User: A phenylalanine sits on a helix of my target, an antibiotic biosynthesis monooxygenase from Sphingomonadales, in a site it shares with aliphatic and charged side chains. How does my 70-residue minibinder meet it?

Target: MIAVLGTFRFPAEALAEARPLMRAVIEATLVETGCRTYSYAEDVAEAGLFRVTEIWDSREALSAHFETDHMRRWSEQRAALGFFDRRIMLYELGGSIEL

Starting binder: QEYVYIYIEFPANVDADDIIAAYLKARAILEKRLRRRGLRITGASQFRSLRRRSGGGRVLRVRFRFRVAQ

This is the structural model for those sequences.
């Protein structure tokens, strides 16, 4: 089980265009085999700051995610809109307990 | 304890997704090789440095360190 956690940014002027594209990549990713969680959360106090949370069943599932057409498109789209300051970590997880 | 080091150079402005993809690929190749020897990866870490090439270009050099055990 893999977690990917961190933040990224968009310029404030890009947000109206970026938000529907972020919704599209989230929706496409949530139907991928082995995707448990895929979320971008906008910070209410800092415009253009997003917190990312991803949970994957395996390294193989995450590897397949990077080969999808929607991630290739998202990579191009976000670069064109001024995506910057991405800070993320990958965590190898031993397991989880639902409370 | 045994360590295996893998070095990869990227453009200085590399996307974090490309670094993760390279990590996953390197880990998968190494795991296949180690499994033939009855070994497994027990931990991983990275170190990064910005470096200059001859000719003035800059690259990000990433060292992945894999801890290996039976």
């Amino acid at each position: 089980m893999i977690a990917v956690l961190g933040t990224f940014r968009f310029p404030a002027e890009a947000l109206a265009e970026a938000r529907p594209l972020m919704r599209a990549v989230i929706e496409a990713t949530l139907v991928e085999t082995g995707c448990r969680t895929y979320s971008y959360a906008e910070d209410v106090a800092e415009a253009g700051l997003f917190r990312v949370t991803e949970i994957w069943d395996s390294r193989e599932a995450l590897s397949a995610h990077f080969e999808t057409d929607h991630m290739r498109r998202w990579s191009e789209q976000r670069a064109a809109l001024g995506f910057f300051d991405r800070r993320i970590m990958l965590y190898e997880l031993g397991g989880s307990i639902e409370l | 304890q045994e360590y295996v080091y893998i070095y990869i150079e990227f453009p200085a402005n590399v996307d974090a997704d490309d670094i993760i993809a390279a990590y996953l690929k390197a880990r998968a190749i190494l795991e296949k090789r180690l499994r033939r020897r009855g070994l497994r990866i027990t931990g991983a870490s990275q170190f990064r440095s910005l470096r200059r090439r001859s000719g003035g270009g800059r690259v990000l050099r990433v060292r992945f360190r894999f801890r290996v055990a039976q």

Expert: That residue is the target's Phe66, and the binder's first helix rests against it through Asp17, Ile20, Ala21 and Leu24. The site also includes the target's Ile88 and Leu90 on a strand, along with the charged Arg59, Arg78, Arg86 and Glu92. Every structure and outcome here is a computed prediction, with no measurement behind it.

User: What does L24K do to the starting design?

Expert: Predicted affinity falls sharply. The binder's Leu24, on the first helix, nestles among the target's Arg59, Leu62, Ser63 and Phe66. With lysine there, the model cannot place the binder reliably. A positive charge is probably unwelcome in a largely nonpolar spot beside an arginine. The starting sequence remains the working design.

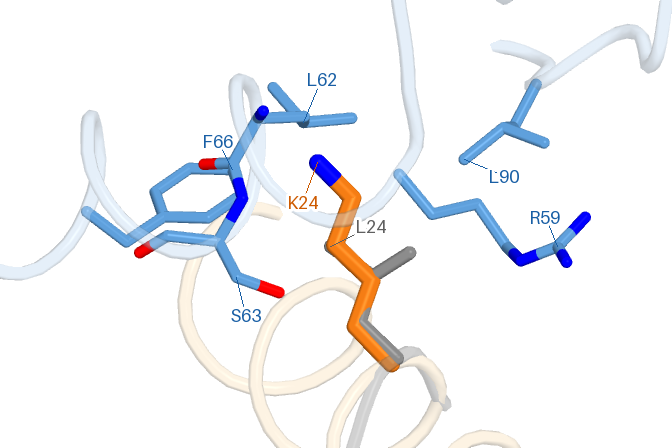
L24K laid onto the earlier design's pose, with the old side chain gray, the new one orange, and target Arg59, Leu62, Ser63, Phe66 and Leu90 blue. These views use one predicted model apiece and draw its polar contacts as dashes; the text counts only contacts that most of the models share.

User: What about A16L?

Expert: The predicted effect is neutral. The binder's Ala16, early in the same helix, touches the target's Ile88, and leucine reaches Arg86 as well. There seems to be room for it, but the added contact brings no clear benefit, so alanine stays.

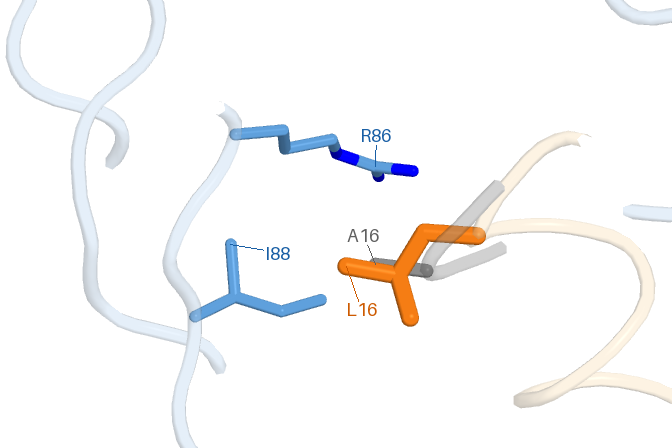
A16L beside the target's Arg86 and Ile88.

User: And A21K?

Expert: This mutant is much more likely to bind, by the model. The binder's Ala21 lies against the target's Phe66, as does the lysine replacing it, while the binder's Ile20 loses touch with the target's Ile88. Lysine's long hydrocarbon stem may cover the ring better than a methyl group can, though the contacts alone don't explain so large a gain. A21K joins the working design.

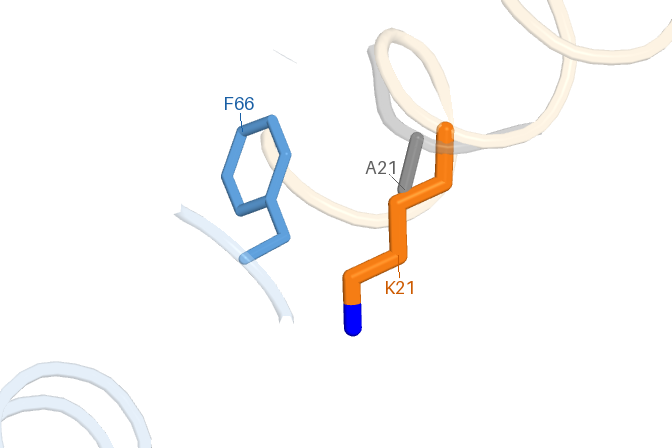
A21K next to the target's Phe66.

User: With Lys21 in place, how does Y23S fare?

Expert: The predicted effect is strongly negative. The binder's Tyr23, on the first helix, leans on the target's Leu90 and hydrogen bonds to its Glu92. The serine mutant has no dependable docked position. Serine keeps a hydroxyl, but presumably lacks both the reach to deliver it and the surface to cover a leucine. Tyrosine stays.

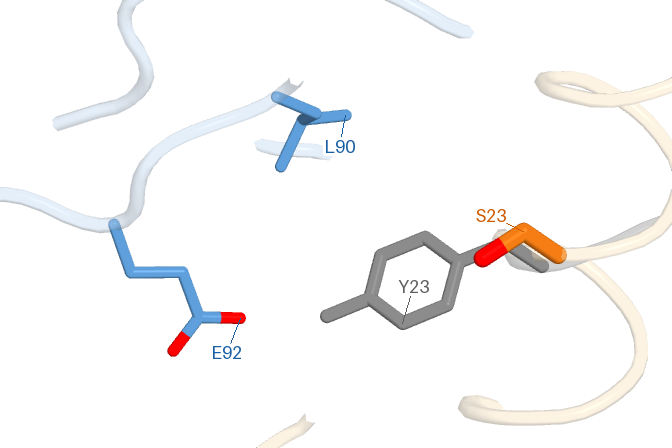
Y23S with the target's Leu90 and Glu92.

User: What happens with I20D?

Expert: Binding becomes far less likely, by the model. The binder's Ile20 makes a hydrophobic contact with the target's Phe66, and with aspartate the arrangement of the complex becomes uncertain. The likely cost is stripping water from a carboxylate to press it against a nonpolar surface. The swap is dropped.

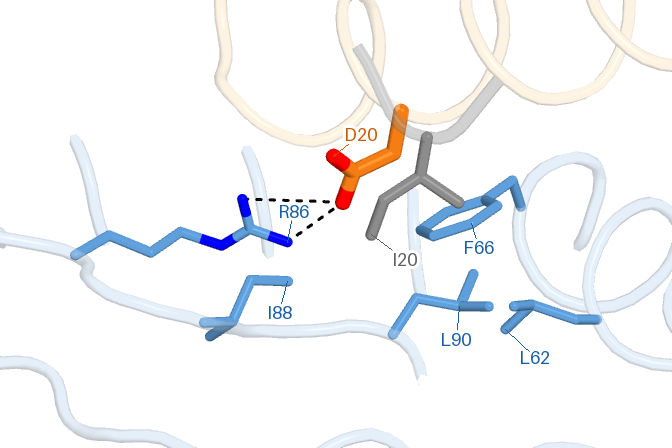
I20D amid the target's Leu62, Phe66, Arg86, Ile88 and Leu90.

User: How about D17S?

Expert: Predicted affinity falls steeply. The binder's Asp17 forms salt bridges with the target's Arg78 and Arg86 while also touching Phe66, whereas serine only grazes those residues. A small neutral hydroxyl appears to be a poor substitute for a carboxylate facing arginines, and the working design keeps Asp17.

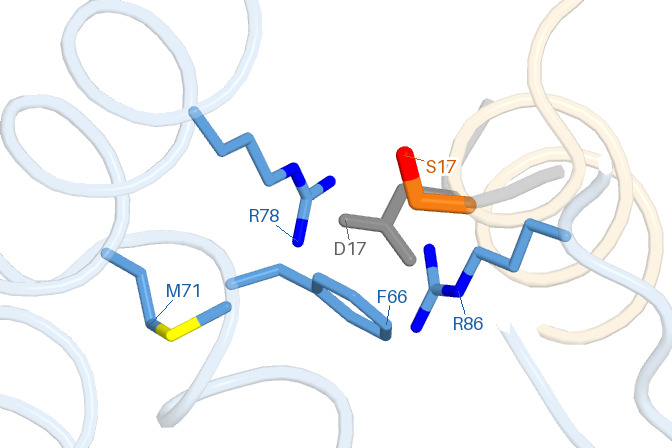
D17S with the target's Phe66, Met71, Arg78 and Arg86.

User: What does the model make of A44K?

Expert: It predicts a large negative effect. Position 44 lies on the binder's second strand, where neither alanine nor lysine keeps up any contact with the target. Elsewhere, the binder's Ile20 picks up the target's Leu90, and the binder's Ala16 loses the target's Arg86. Those shifts don't explain the drop, though an indirect effect on the binder's fold is possible. Ala44 is retained.

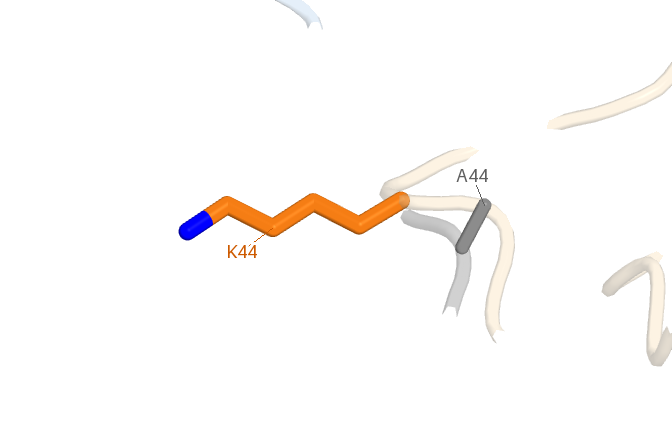
A44K, with no target residue near enough to be drawn.

User: And K21M?

Expert: Predicted affinity is about unchanged, so the binder keeps Lys21. Methionine lies against the target's Phe66 just as lysine does. Since an uncharged chain of similar length serves equally well, the earlier gain over alanine probably owes more to length and nonpolar surface than to charge.

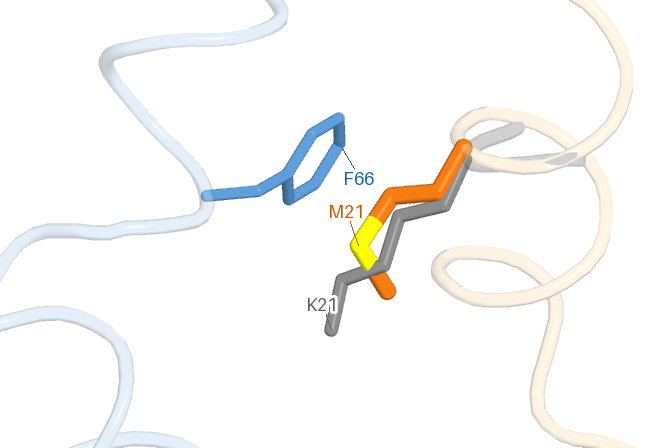
K21M beside the target's Phe66.

User: What comes of D17A?

Expert: The mutant is much less likely to bind, by the model, and is set aside. Alanine cannot form the salt bridges that the binder's Asp17 makes with the target's Arg78 and Arg86, and no convincing complex emerges. Taken with the serine result, this suggests that the negative charge is what matters here.

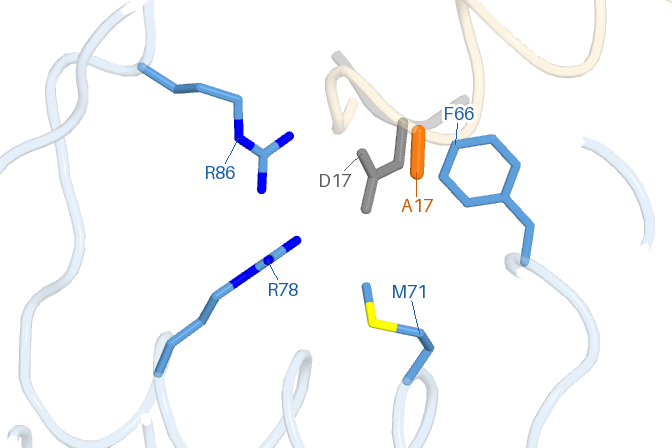
D17A among the target's Phe66, Met71, Arg78 and Arg86.

User: How does R27Q turn out?

Expert: The predicted effect is negative. In the working design, the binder's Arg27, farther along the first helix, lies against the target's Arg59 despite their like charges, and forms a salt bridge with the target's Glu92. Glutamine removes the repulsion but keeps only a hydrogen bond to Glu92. The lost packing and salt bridge seem to outweigh that relief, so the swap is not kept.

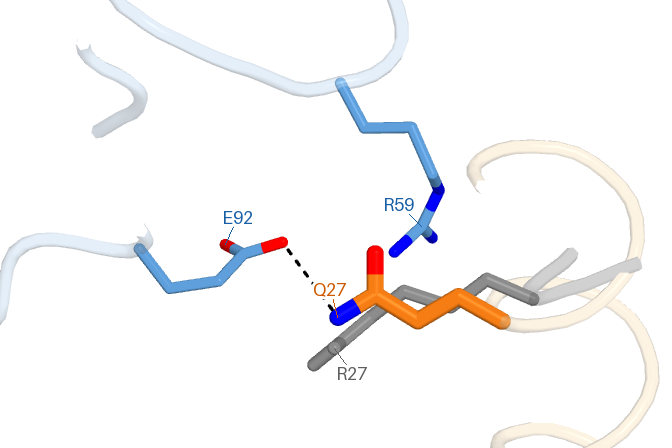
R27Q with the target's Arg59 and Glu92.

User: What about D15S?

Expert: There is a large fall in predicted affinity. The binder's Asp15, in the loop just before the first helix, pairs with the target's Arg78 and Arg86, the same arginines that Asp17 engages. Serine makes no lasting contact. Apparently one aspartate is not enough for this positive patch, and Asp15 stays.

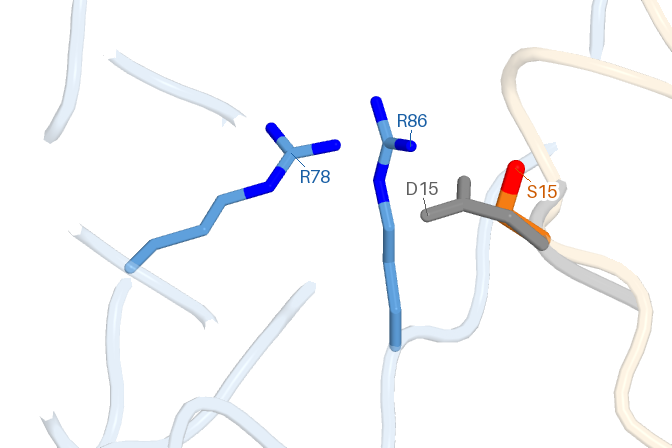
D15S near the target's Arg78 and Arg86.

User: And Y23H?

Expert: By the model, binding is far less likely. Histidine at binder position 23 holds on to neither Leu90 nor Glu92 of the target, although the binder's Ile20 regains the target's Ile88. Its ring is smaller and more polar than tyrosine's, so being aromatic seems not to be enough. The working design is unchanged.

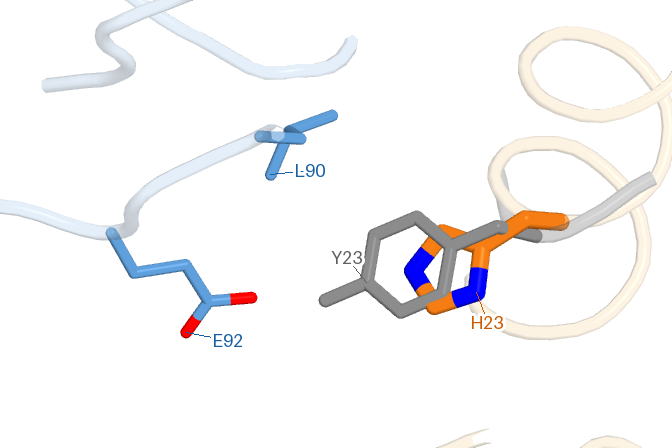
Y23H beside the target's Leu90 and Glu92.

User: What does T42V do?

Expert: It makes no appreciable difference to predicted affinity. The binder's Thr42 is on the second strand, and valine trades its hydroxyl for a methyl while keeping the branched shape that suits strands. Neither residue engages the target consistently, which fits the outcome. Threonine stays.

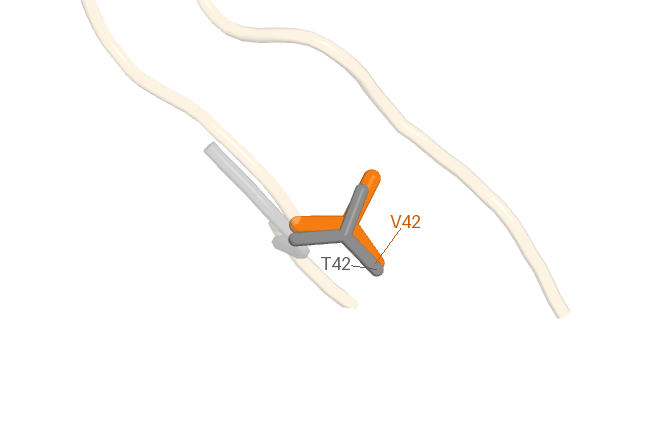
T42V, with no target residue close enough to show.

User: How does D15T compare with the working design?

Expert: Its predicted effect is strongly negative. Threonine in the binder's loop gives up the salt bridges to the target's Arg78 and Arg86 and finds no stable partner. The binder's Ile20 touches the target's Ile88 again, without making up the loss. Both serine and threonine fall short, which points to a need for charge, so Asp15 is kept.

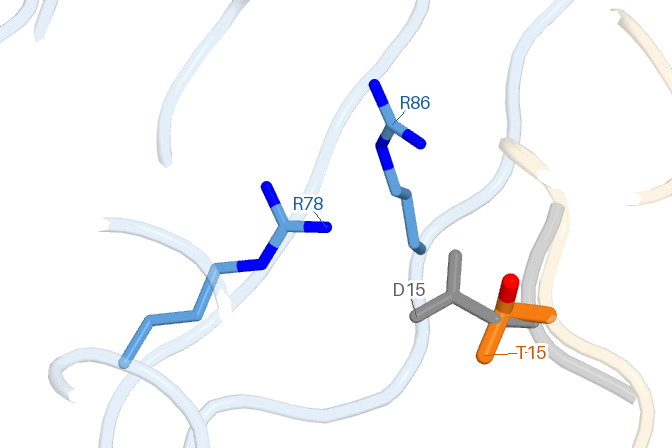
D15T with the target's Arg78 and Arg86.

User: What happens with Y23F?

Expert: Predicted affinity falls, though less than with serine or histidine. Phenylalanine at binder position 23 still covers the target's Leu90 but has no hydroxyl to offer Glu92. This separates tyrosine's roles: the large ring appears to do much of the work, and the hydrogen bond adds to it. Tyr23 remains.

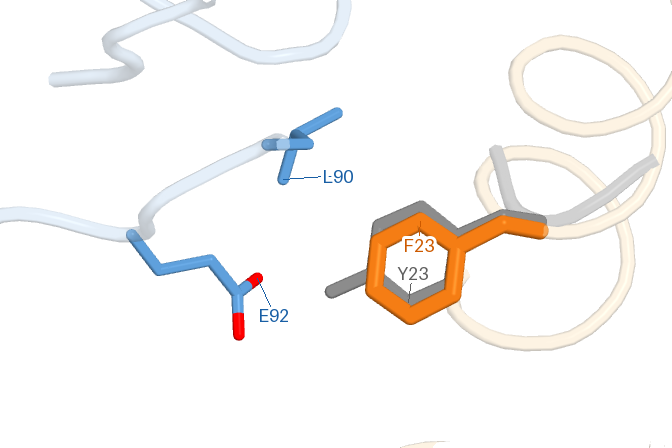
Y23F next to the target's Leu90 and Glu92.

User: And A16M?

Expert: This mutant is less likely to bind, by the model. In the working design, the binder's Ala16 already touches the target's Arg86 and Ile88. Methionine touches the same residues, and the binder's Ile20 also reaches Ile88, so the contacts offer no clear cause. Leucine is neutral in the starting design, so bulk is not always harmful here, but neither larger residue helps. Alanine stays.

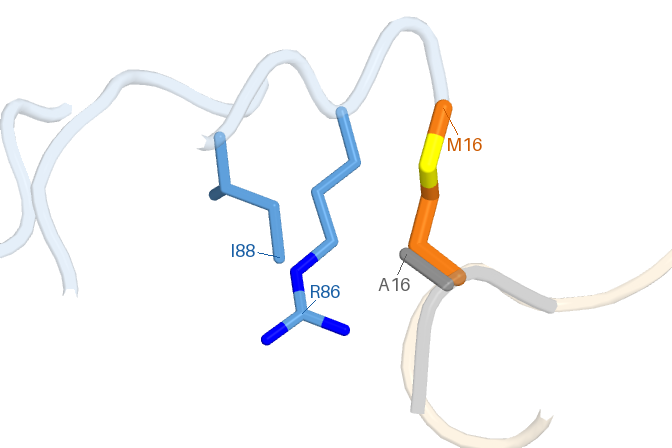
A16M with the target's Arg86 and Ile88.

User: How about Y23D?

Expert: Predicted affinity falls a long way, and the swap is discarded. The model finds no trustworthy placement for the binder. Aspartate removes the ring that covers the target's Leu90 and would bring a negative charge toward its Glu92, plausibly replacing a hydrogen bond with repulsion.

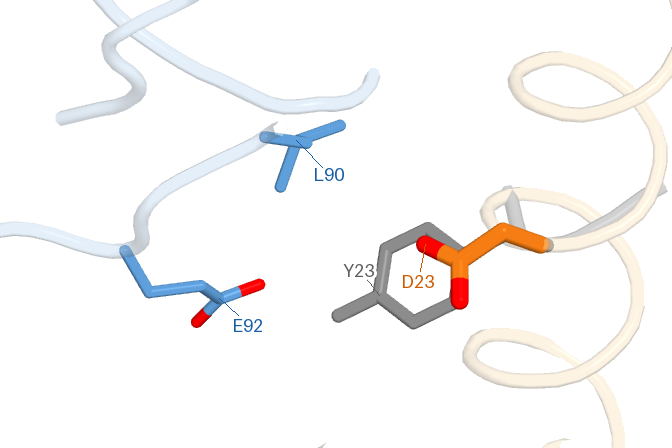
Y23D near the target's Leu90 and Glu92.

User: What does Y23N give?

Expert: A large negative effect is predicted, and again the binder's position is left unresolved. Asparagine is about the size of aspartate but neutral, so repulsion from the target's Glu92 cannot be the whole story. What the most damaging swaps here share is the loss of a large nonpolar ring against the target's Leu90. The working design keeps Tyr23.

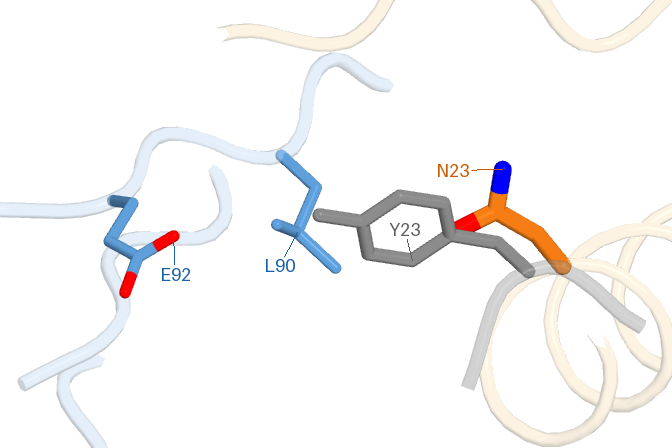
Y23N alongside the target's Leu90 and Glu92.

User: And R27Y?

Expert: Predicted affinity rises. Tyrosine at binder position 27 gives up the salt bridge to the target's Glu92, but stays against the target's Arg59 and hydrogen bonds to it. Glutamine also removes the like charge yet loses touch with Arg59, so the gain probably comes from ending the repulsion while still engaging that arginine. It comes even though the binder's Glu31 loses its salbridge-forming contact with Arg59 and now sits near the target's similarly charged Glu60. R27Y joins the working design.

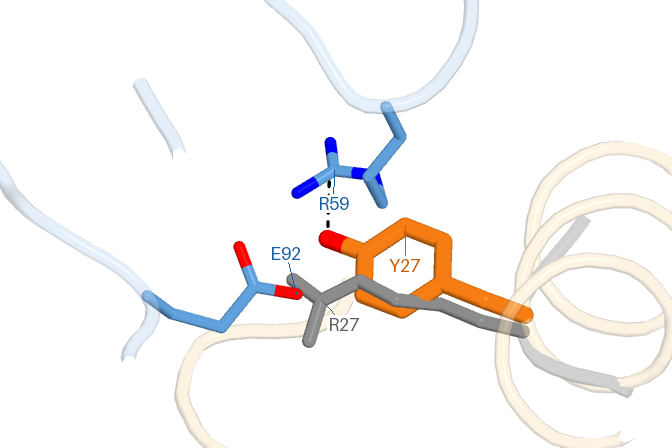
R27Y with the target's Arg59 and Glu92.

User: Which design comes out best overall?

Expert: The one carrying A21K+R27Y. By the model, it is much more likely to bind than the starting design, and its interface is predicted with confidence.

Final binder: QEYVYIYIEFPANVDADDIIKAYLKAYAILEKRLRRRGLRITGASQFRSLRRRSGGGRVLRVRFRFRVAQ

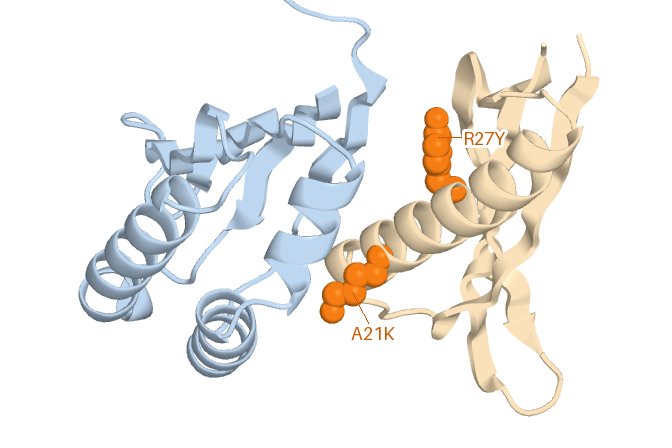
The whole final complex, with the target pale blue, the binder pale orange, and the side chains changed by A21K+R27Y as orange spheres.

User: So what does this target want from a binder?

Expert: The predictions favor a helix with acidic residues at its start, nonpolar surface in the middle and tyrosines farther along. The binder's Asp15 and Asp17 pair with the target's Arg78 and Arg86, and every neutral replacement tried is very costly. Around the target's Phe66, the model prefers the binder's hydrophobic Ile20 and Leu24, plus a long side chain at position 21, where lysine and methionine do about equally well.

At binder position 23, tyrosine outdoes every alternative tried, with its ring on the target's Leu90 and its hydroxyl at Glu92. At position 27, tyrosine suits the target's Arg59 better than arginine or glutamine does.

The predictions argue against aspartate at binder position 20, lysine at 24, and small or polar substitutes for Tyr23, and they show no gain from enlarging Ala16. The binder's second strand needs care too, even at positions with no regular contact with the target: the conservative T42V is tolerated, while A44K sharply lowers predicted affinity.